# Editing a minibinder against D,D-heptose 1,7-bisphosphate phosphatase

The target was bacterial D,D-heptose 1,7-bisphosphate phosphatase.

Target sequence: MKRKAIFLDRDGTINPDPGYISNSDDFNLFDGVAESLAAIKKAGYLLILISNQSGIARKLITPEALDKIHEKLQKLLKPYDAEFDAIYFCPHHPDFPYEGITDCNCRKPKPGMILQAIKDWGIDPSLSYMAGDRDSDIKAGIKSSVEPVLISKSPSEKYPETRHFQNMQDFVKWLLSGTL

Starting binder sequence: MFVEVFREPDVIIYQMPDGMLLVVLKEDGLRIIYRPYRKDGVEALFAVVNENAPERVQRRFREFARRRGLYEILQ

Computed backbone of the complex, before any changes:
């Protein structure tokens, strides 16, 4: 039986985005996010992180520092039983070769990370959502046949029909109002 | 830090300090972090290898998985 998932961007969606976070001490969740993710998981969704981490290619963050940030993320979520089931990230940037690659299929707005997760977990895209704070998240959702959800102060000018919430709590309230 | 535990031209797997597995898909350079001690995480790990690697590499992955006790987790 195919599974349902919430695909999530990291920076700007579940945590404040001050630019390139390079130290786990600077990584913290928005208030109420851990509870929101717990509710998503209790409703039977897989929870999958989909992030561009081009700071790797740009040498603004080391792979080791990024690993510590991902570890802190899961540590913050563990008391809520809200840990991500998997973390997909793209280290690439078109202007900075990394491991011989500048043109990849994984960097959002390309759908490669979402498409890979769909295959890996047997996910039904029509039962799933891609939530993020930027137009690149919206476009990655559209290209993968997963409904995009914008979490931001304002709706998208480029994608004005995108389902929009100001925070994770409002998204989750809407998500669960029709499914239990 | 990262310890390489499986290497083929198509797929590299590292053991991370926190006990998770980092999978690198060589064609696109995509990175995936799995929790290897849950049934559904092990199932997804098998799926990613089977989708991205030829049969010879898949057989070597099954040998690796047996040595790591991953079949016991799938029970």

All structures here were predicted, and every binding outcome was computed from their interfaces rather than measured.

## Leucine in place of Ile32

The first mutant put leucine in place of Ile32, which sat on the binder's fourth strand against the target's Tyr88. Predicted affinity decreased sharply relative to the starting design, which remained the baseline. The mutant could not be placed reliably on the target. Since leucine is just as large and hydrophobic, the site may depend on isoleucine's shape, whose branch near the backbone also suits a strand.

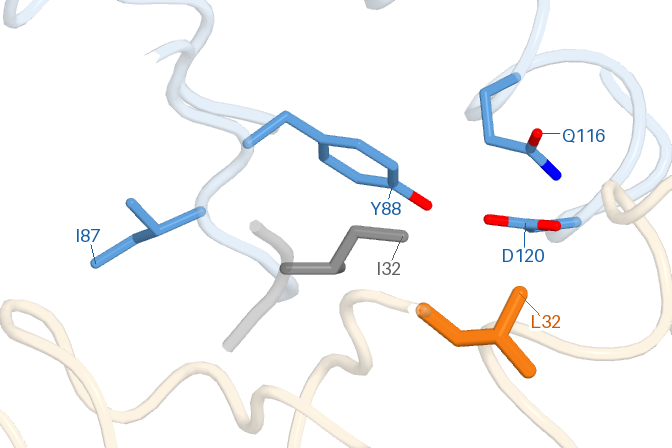
Leucine in place of Ile32, overlaid on the earlier design's pose, with the old side chain gray, the new one orange, and target Ile87, Tyr88, Gln116 and Asp120 blue. Here and below, any dashes link polar atoms that lie close in one sampled model; the text goes by what most predictions agree on, which may be fewer bonds.

## Serine in place of Asp28, asparagine in place of Ala47

In a binder loop, Asp28 hydrogen-bonded with the target's His92, Asn105 and Cys106, while Ala47 in the first helix rested on target Asp120. With serine and asparagine in their respective places, predicted affinity increased greatly, and this mutant became the baseline.

Ser28 only grazed the target, whereas Asn47 added a hydrogen bond to the backbone of target Asp120. Binder Met20 also reached target Gln74, and Glu43 took over from Asp40 as the binder's salt bridge to target Arg3. The new hydrogen bond or the removal of a loop charge may have helped, but neither edit was tested alone.

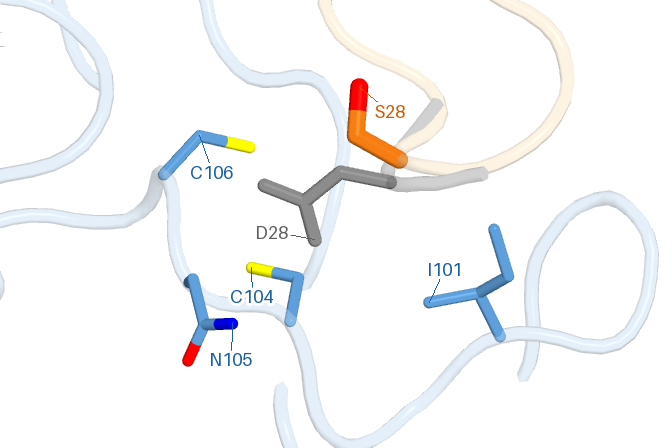
Serine in place of Asp28, beside target Ile101, Cys104, Asn105 and Cys106.

## Aspartate in place of Glu43, arginine in place of Ala44

Both edits fell in the binder's first helix: aspartate in place of Glu43, the partner of target Arg3, and arginine in place of Ala44, which nestled against target Asp120 and Trp121. A large decrease in predicted affinity followed, with no dependable model of the complex. Arginine may have been too bulky for alanine's spot, or the shorter acid may have fallen short of Arg3.

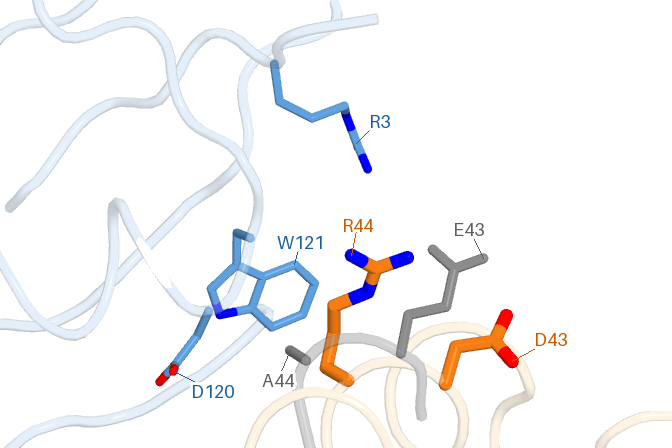
Arginine in place of Ala44 and aspartate in place of Glu43, with target Arg3, Asp120 and Trp121.

## Tyrosine in place of Ser28, histidine in place of Arg35

This mutant carried tyrosine in place of the binder's lightly engaged Ser28 and histidine in place of Arg35, a fourth-strand residue that touched target Asp85 and formed a salt bridge with target Glu83. Predicted affinity decreased steeply. Tyr28 leaned on target Asn105, but His35 hardly reached the target. Losing the salt bridge to a shorter, mostly neutral side chain is a plausible cause, though tyrosine may have contributed.

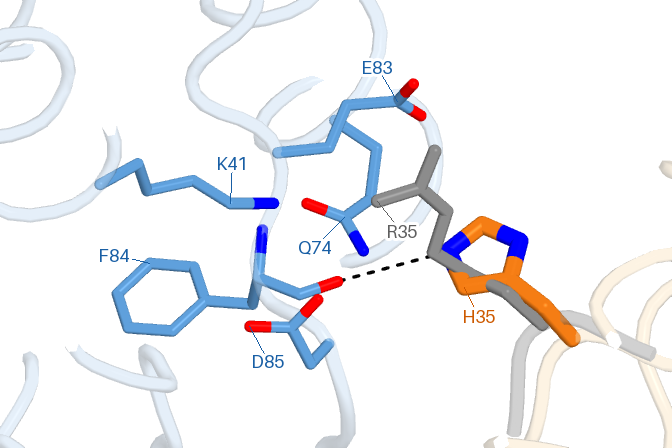
Histidine in place of Arg35, near target Lys41, Gln74, Glu83, Phe84 and Asp85.

## Glutamine in place of Ile32

Next came glutamine in place of Ile32, the binder's contact with target Tyr88. The result was a large decrease in predicted affinity, and the binder's position became uncertain. A flexible polar amide was probably a poor substitute for a compact hydrocarbon against the aromatic ring.

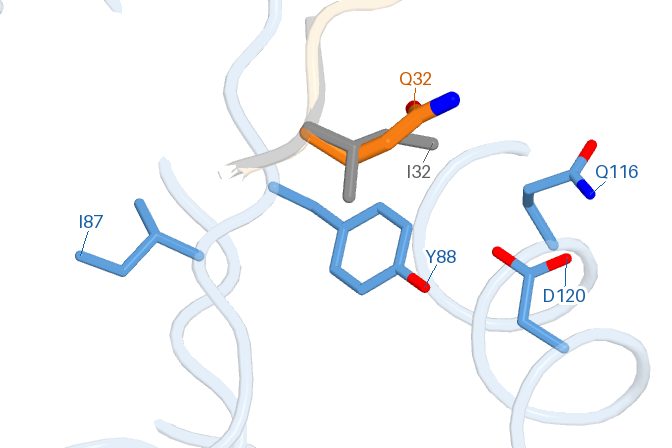
Glutamine in place of Ile32, with target Ile87, Tyr88, Gln116 and Asp120.

## Leucine in place of Tyr34

On the binder's fourth strand, Tyr34 hydrogen-bonded to the target's Tyr88 and Asp120 and lay against its Trp121. With leucine in its place, predicted affinity increased, and the edit joined the baseline.

Leu34 kept the tryptophan contact and gave up the hydrogen bonds. Those bonds were apparently dispensable, and a smaller nonpolar side chain may have fitted more comfortably.

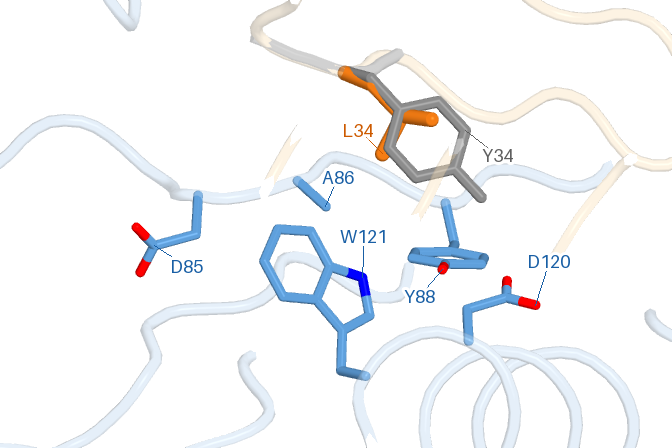
Leucine in place of Tyr34, among target Asp85, Ala86, Tyr88, Asp120 and Trp121.

## Histidine in place of Asp18, alanine in place of Arg31

Histidine went in place of Asp18, a binder loop residue pressed against the like-charged target Glu71. Alanine went in place of Arg31, which reached from the fourth strand across target Phe89 and Pro91 to a salt bridge with Glu99. Predicted affinity decreased markedly.

His18 hydrogen-bonded to Glu71, and Ala31 retained backbone pairing with Phe89 but lost Pro91 and Glu99. Arginine's lost reach was the likelier cause, even though binder Lys26 picked up the salt bridge.

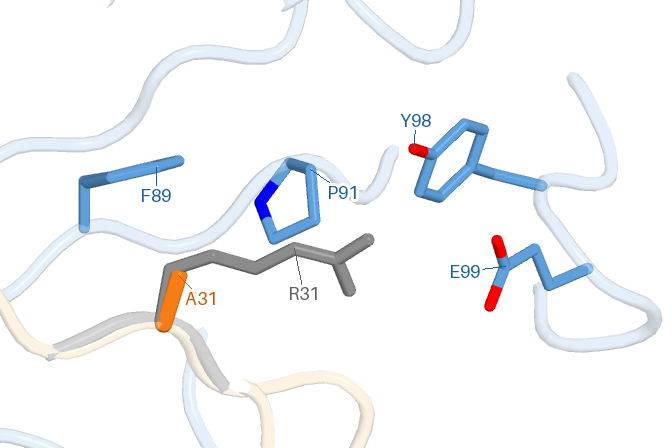
Alanine in place of Arg31, facing target Phe89, Pro91, Tyr98 and Glu99.

## Lysine in place of Pro17

Lysine in place of Pro17 altered a binder loop position that only brushed target Glu71. Predicted affinity was essentially unchanged, and the baseline kept proline. Lys17 also stayed at the fringe and formed no salt bridge, which probably explains why its charge added nothing.

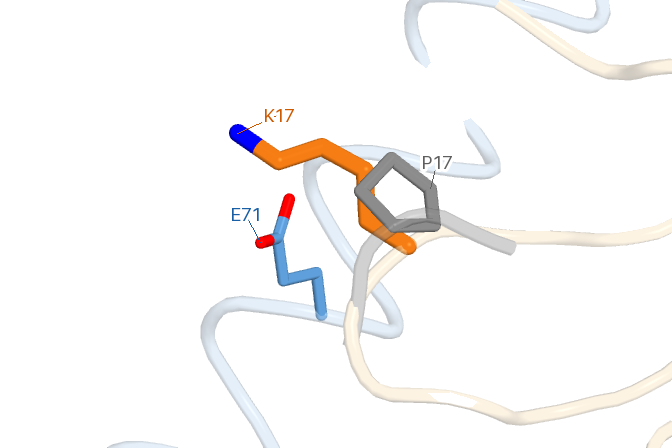
Lysine in place of Pro17, near target Glu71.

## Histidine in place of Leu25, valine in place of Ile33

The binder's third-strand Leu25 skimmed target Gln116, while its fourth-strand Ile33 fitted against target His70, Ile87 and Phe89. With histidine and valine in their respective places, predicted affinity decreased.

His25 remained peripheral. Val33 preserved backbone pairing and contact with Ile87 but no longer reached His70 or Phe89, suggesting that the smaller side chain underfilled this patch. An effect of the histidine could not be excluded.

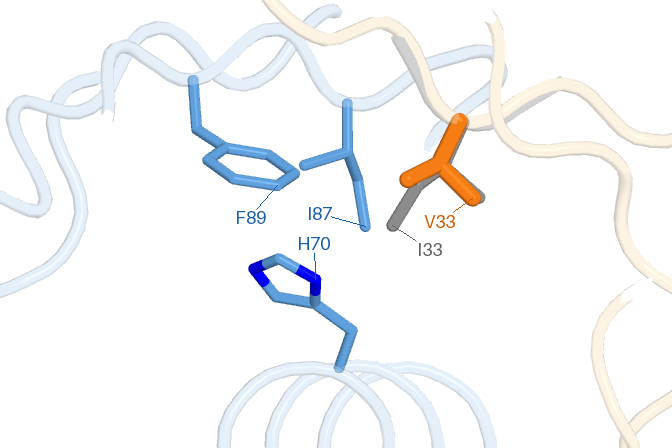
Valine in place of Ile33, with target His70, Ile87 and Phe89.

## Isoleucine in place of Arg31

A single edit put isoleucine in place of Arg31, the binder's link to target Phe89, Pro91 and Glu99. Predicted affinity decreased by a wide margin, and no trustworthy bound arrangement emerged. Although isoleucine generally suits strands, this position seems to need arginine's length and positive charge.

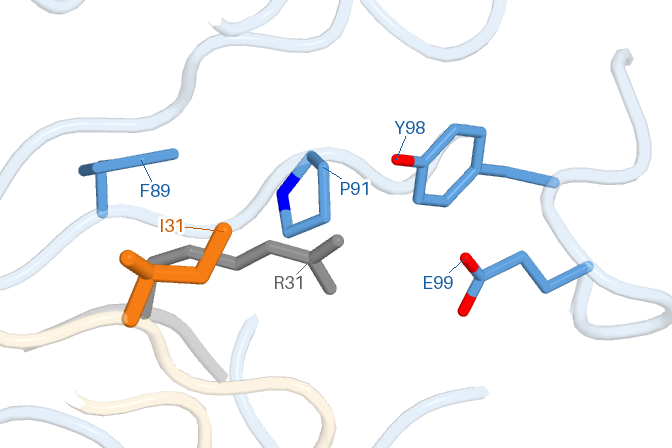
Isoleucine in place of Arg31, with target Phe89, Pro91, Tyr98 and Glu99.

## Aspartate in place of Phe2, leucine in place of Gly29

Here the binder had aspartate in place of Phe2, a loop residue lying on target Asp67, and leucine in place of Gly29, a fourth-strand residue in faint contact with target Pro91, His92 and Ile101. Predicted affinity held about steady, and neither edit was kept.

Leu29 settled against target His92, Ile101 and Cys104, while Asp2 brought negative charge near target Asp67 and Glu71. Added packing and added repulsion may have cancelled out.

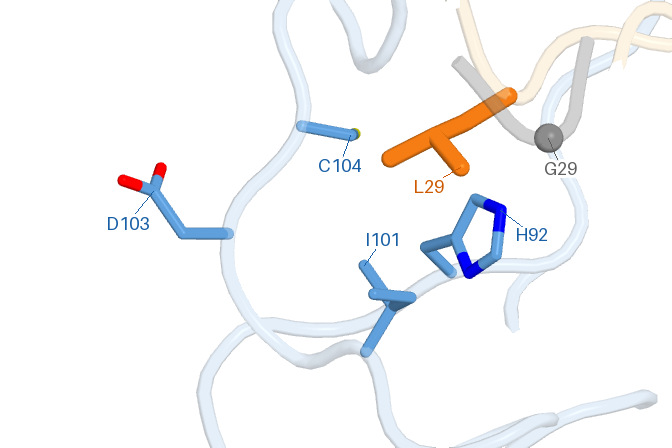
Leucine in place of Gly29, beside target His92, Ile101, Asp103 and Cys104.

## Methionine in place of Arg31, tyrosine in place of Val48

This mutant combined methionine in place of Arg31, the salt-bridge partner of target Glu99, with tyrosine in place of Val48, a binder helix residue touching target Asp120. There was a large decrease in predicted affinity.

Met31 kept the backbone pairing and covered target Phe89, Pro91 and Tyr98, while Tyr48 met target Gln116. Nonpolar contact apparently could not replace the salt bridge, consistent with the other Arg31 mutants, although the bulky tyrosine may share the blame.

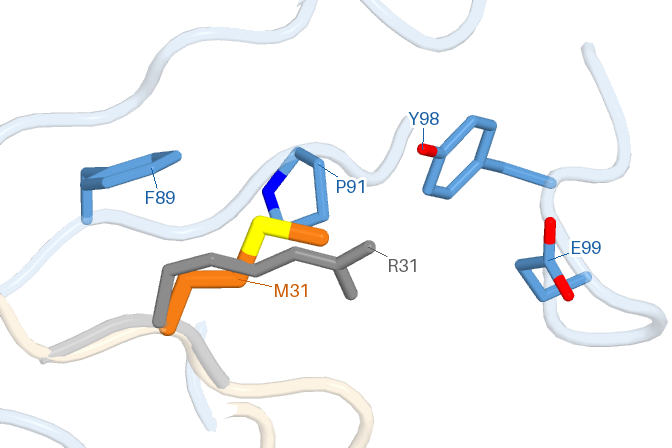
Methionine in place of Arg31, alongside target Phe89, Pro91, Tyr98 and Glu99.

## Threonine in place of Phe2, serine in place of Asp18

Binder loop residues Phe2 and Asp18 faced an acidic stretch of target helix, touching Asp67 and Glu71, respectively. With threonine in place of Phe2 and serine in place of Asp18, predicted affinity increased, and both edits entered the baseline.

Thr2 hydrogen-bonded to Asp67 and Ser18 to Glu71. Elsewhere, binder Met20 gained contact with Glu71, and binder Tyr37 hydrogen-bonded to target Glu83. Small hydroxyl groups likely suited these carboxylates by donating hydrogen bonds without charge repulsion, but the gain belongs to the pair.

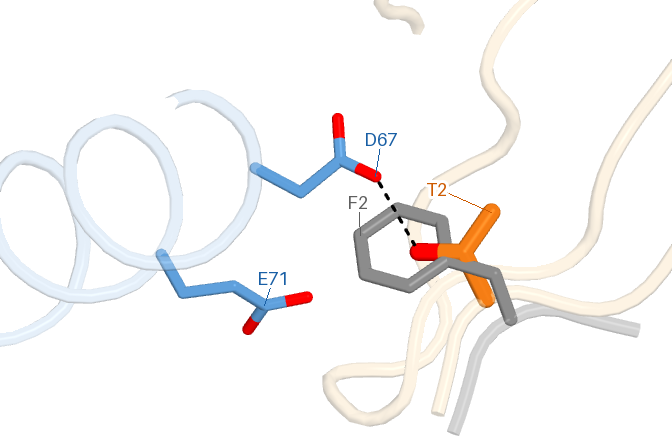
Threonine in place of Phe2, near target Asp67 and Glu71.

## Asparagine in place of Ser28, lysine in place of Arg35

The edits were asparagine in place of Ser28, still at the binder's margin, and lysine in place of Arg35, which by now formed salt bridges with target Glu83 and Asp85. Predicted affinity scarcely moved, so the baseline stood.

Asn28 was as loosely engaged as serine. Lys35 retained the Glu83 salt bridge and a hydrogen bond to the backbone of target Phe84, suggesting that either long, positive side chain can serve.

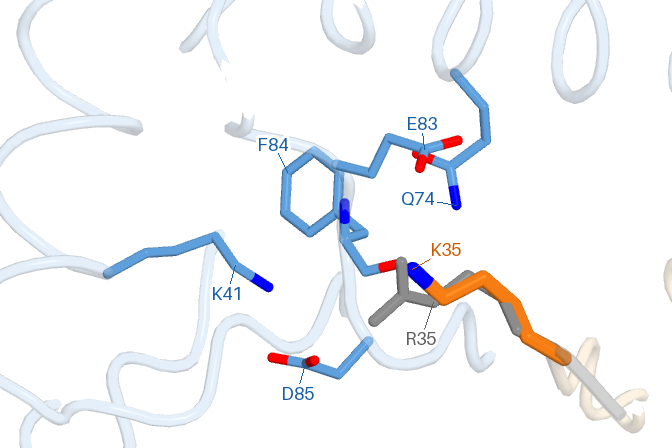
Lysine in place of Arg35, with target Lys41, Gln74, Glu83, Phe84 and Asp85.

## Arginine in place of Ile32, serine in place of Ala44

The binder received arginine in place of Ile32, against target Tyr88, and serine in place of Ala44, against target Trp121. Predicted affinity decreased.

Arg32 touched target Tyr88 and Gln116 and formed a salt bridge with Asp120, while Ser44 hydrogen-bonded to Trp121. These additions do not explain the decline. Burying polar groups may have been costly, and binder Leu34 also lost its contact with Trp121.

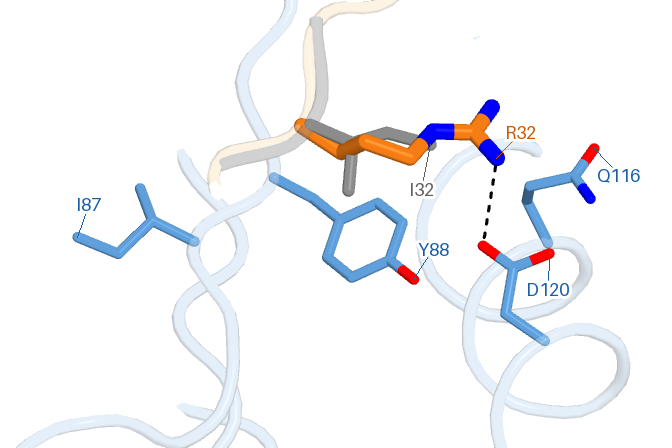
Arginine in place of Ile32, among target Ile87, Tyr88, Gln116 and Asp120.

## The design with Thr2, Ser18, Ser28, Leu34 and Asn47

The best design overall had threonine in place of Phe2, serine in place of both Asp18 and Asp28, leucine in place of Tyr34 and asparagine in place of Ala47. Its predicted affinity was far above that of the start, and its interface was modelled with confidence.

Final binder sequence: MTVEVFREPDVIIYQMPSGMLLVVLKESGLRIILRPYRKDGVEALFNVVNENAPERVQRRFREFARRRGLYEILQ

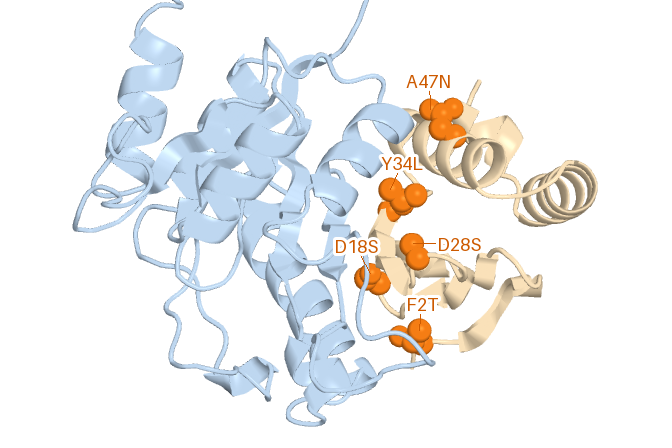
The final complex, with the target pale blue, the binder pale orange and side chains that differ from the start as orange spheres.

## What this target wants from a binder

The predictions favored an interface built on the binder's fourth strand, with Arg31 and Ile33 pairing backbone to backbone with target Phe89 and Ile87. In the middle of that strand they preferred hydrophobic side chains: Ile32 against target Tyr88, Ile33 spanning target His70, Ile87 and Phe89, and Leu34 against target Trp121. On either side they preferred long, positive ones: arginine at position 31 for target Glu99, and arginine or lysine at 35 for target Glu83.

Around this core, the favored designs offered small, neutral hydrogen-bond donors at binder positions 2 and 18 to target Asp67 and Glu71. They also had a small, neutral residue at 28 and asparagine at 47, facing the backbone of target Asp120. These preferences all came from paired edits.

The predictions argued most directly against replacing the binder's Arg31 or Ile32. Paired edits also cautioned against shortening Ile33, removing the positive charge at 35 or putting a larger, polar residue in place of Ala44.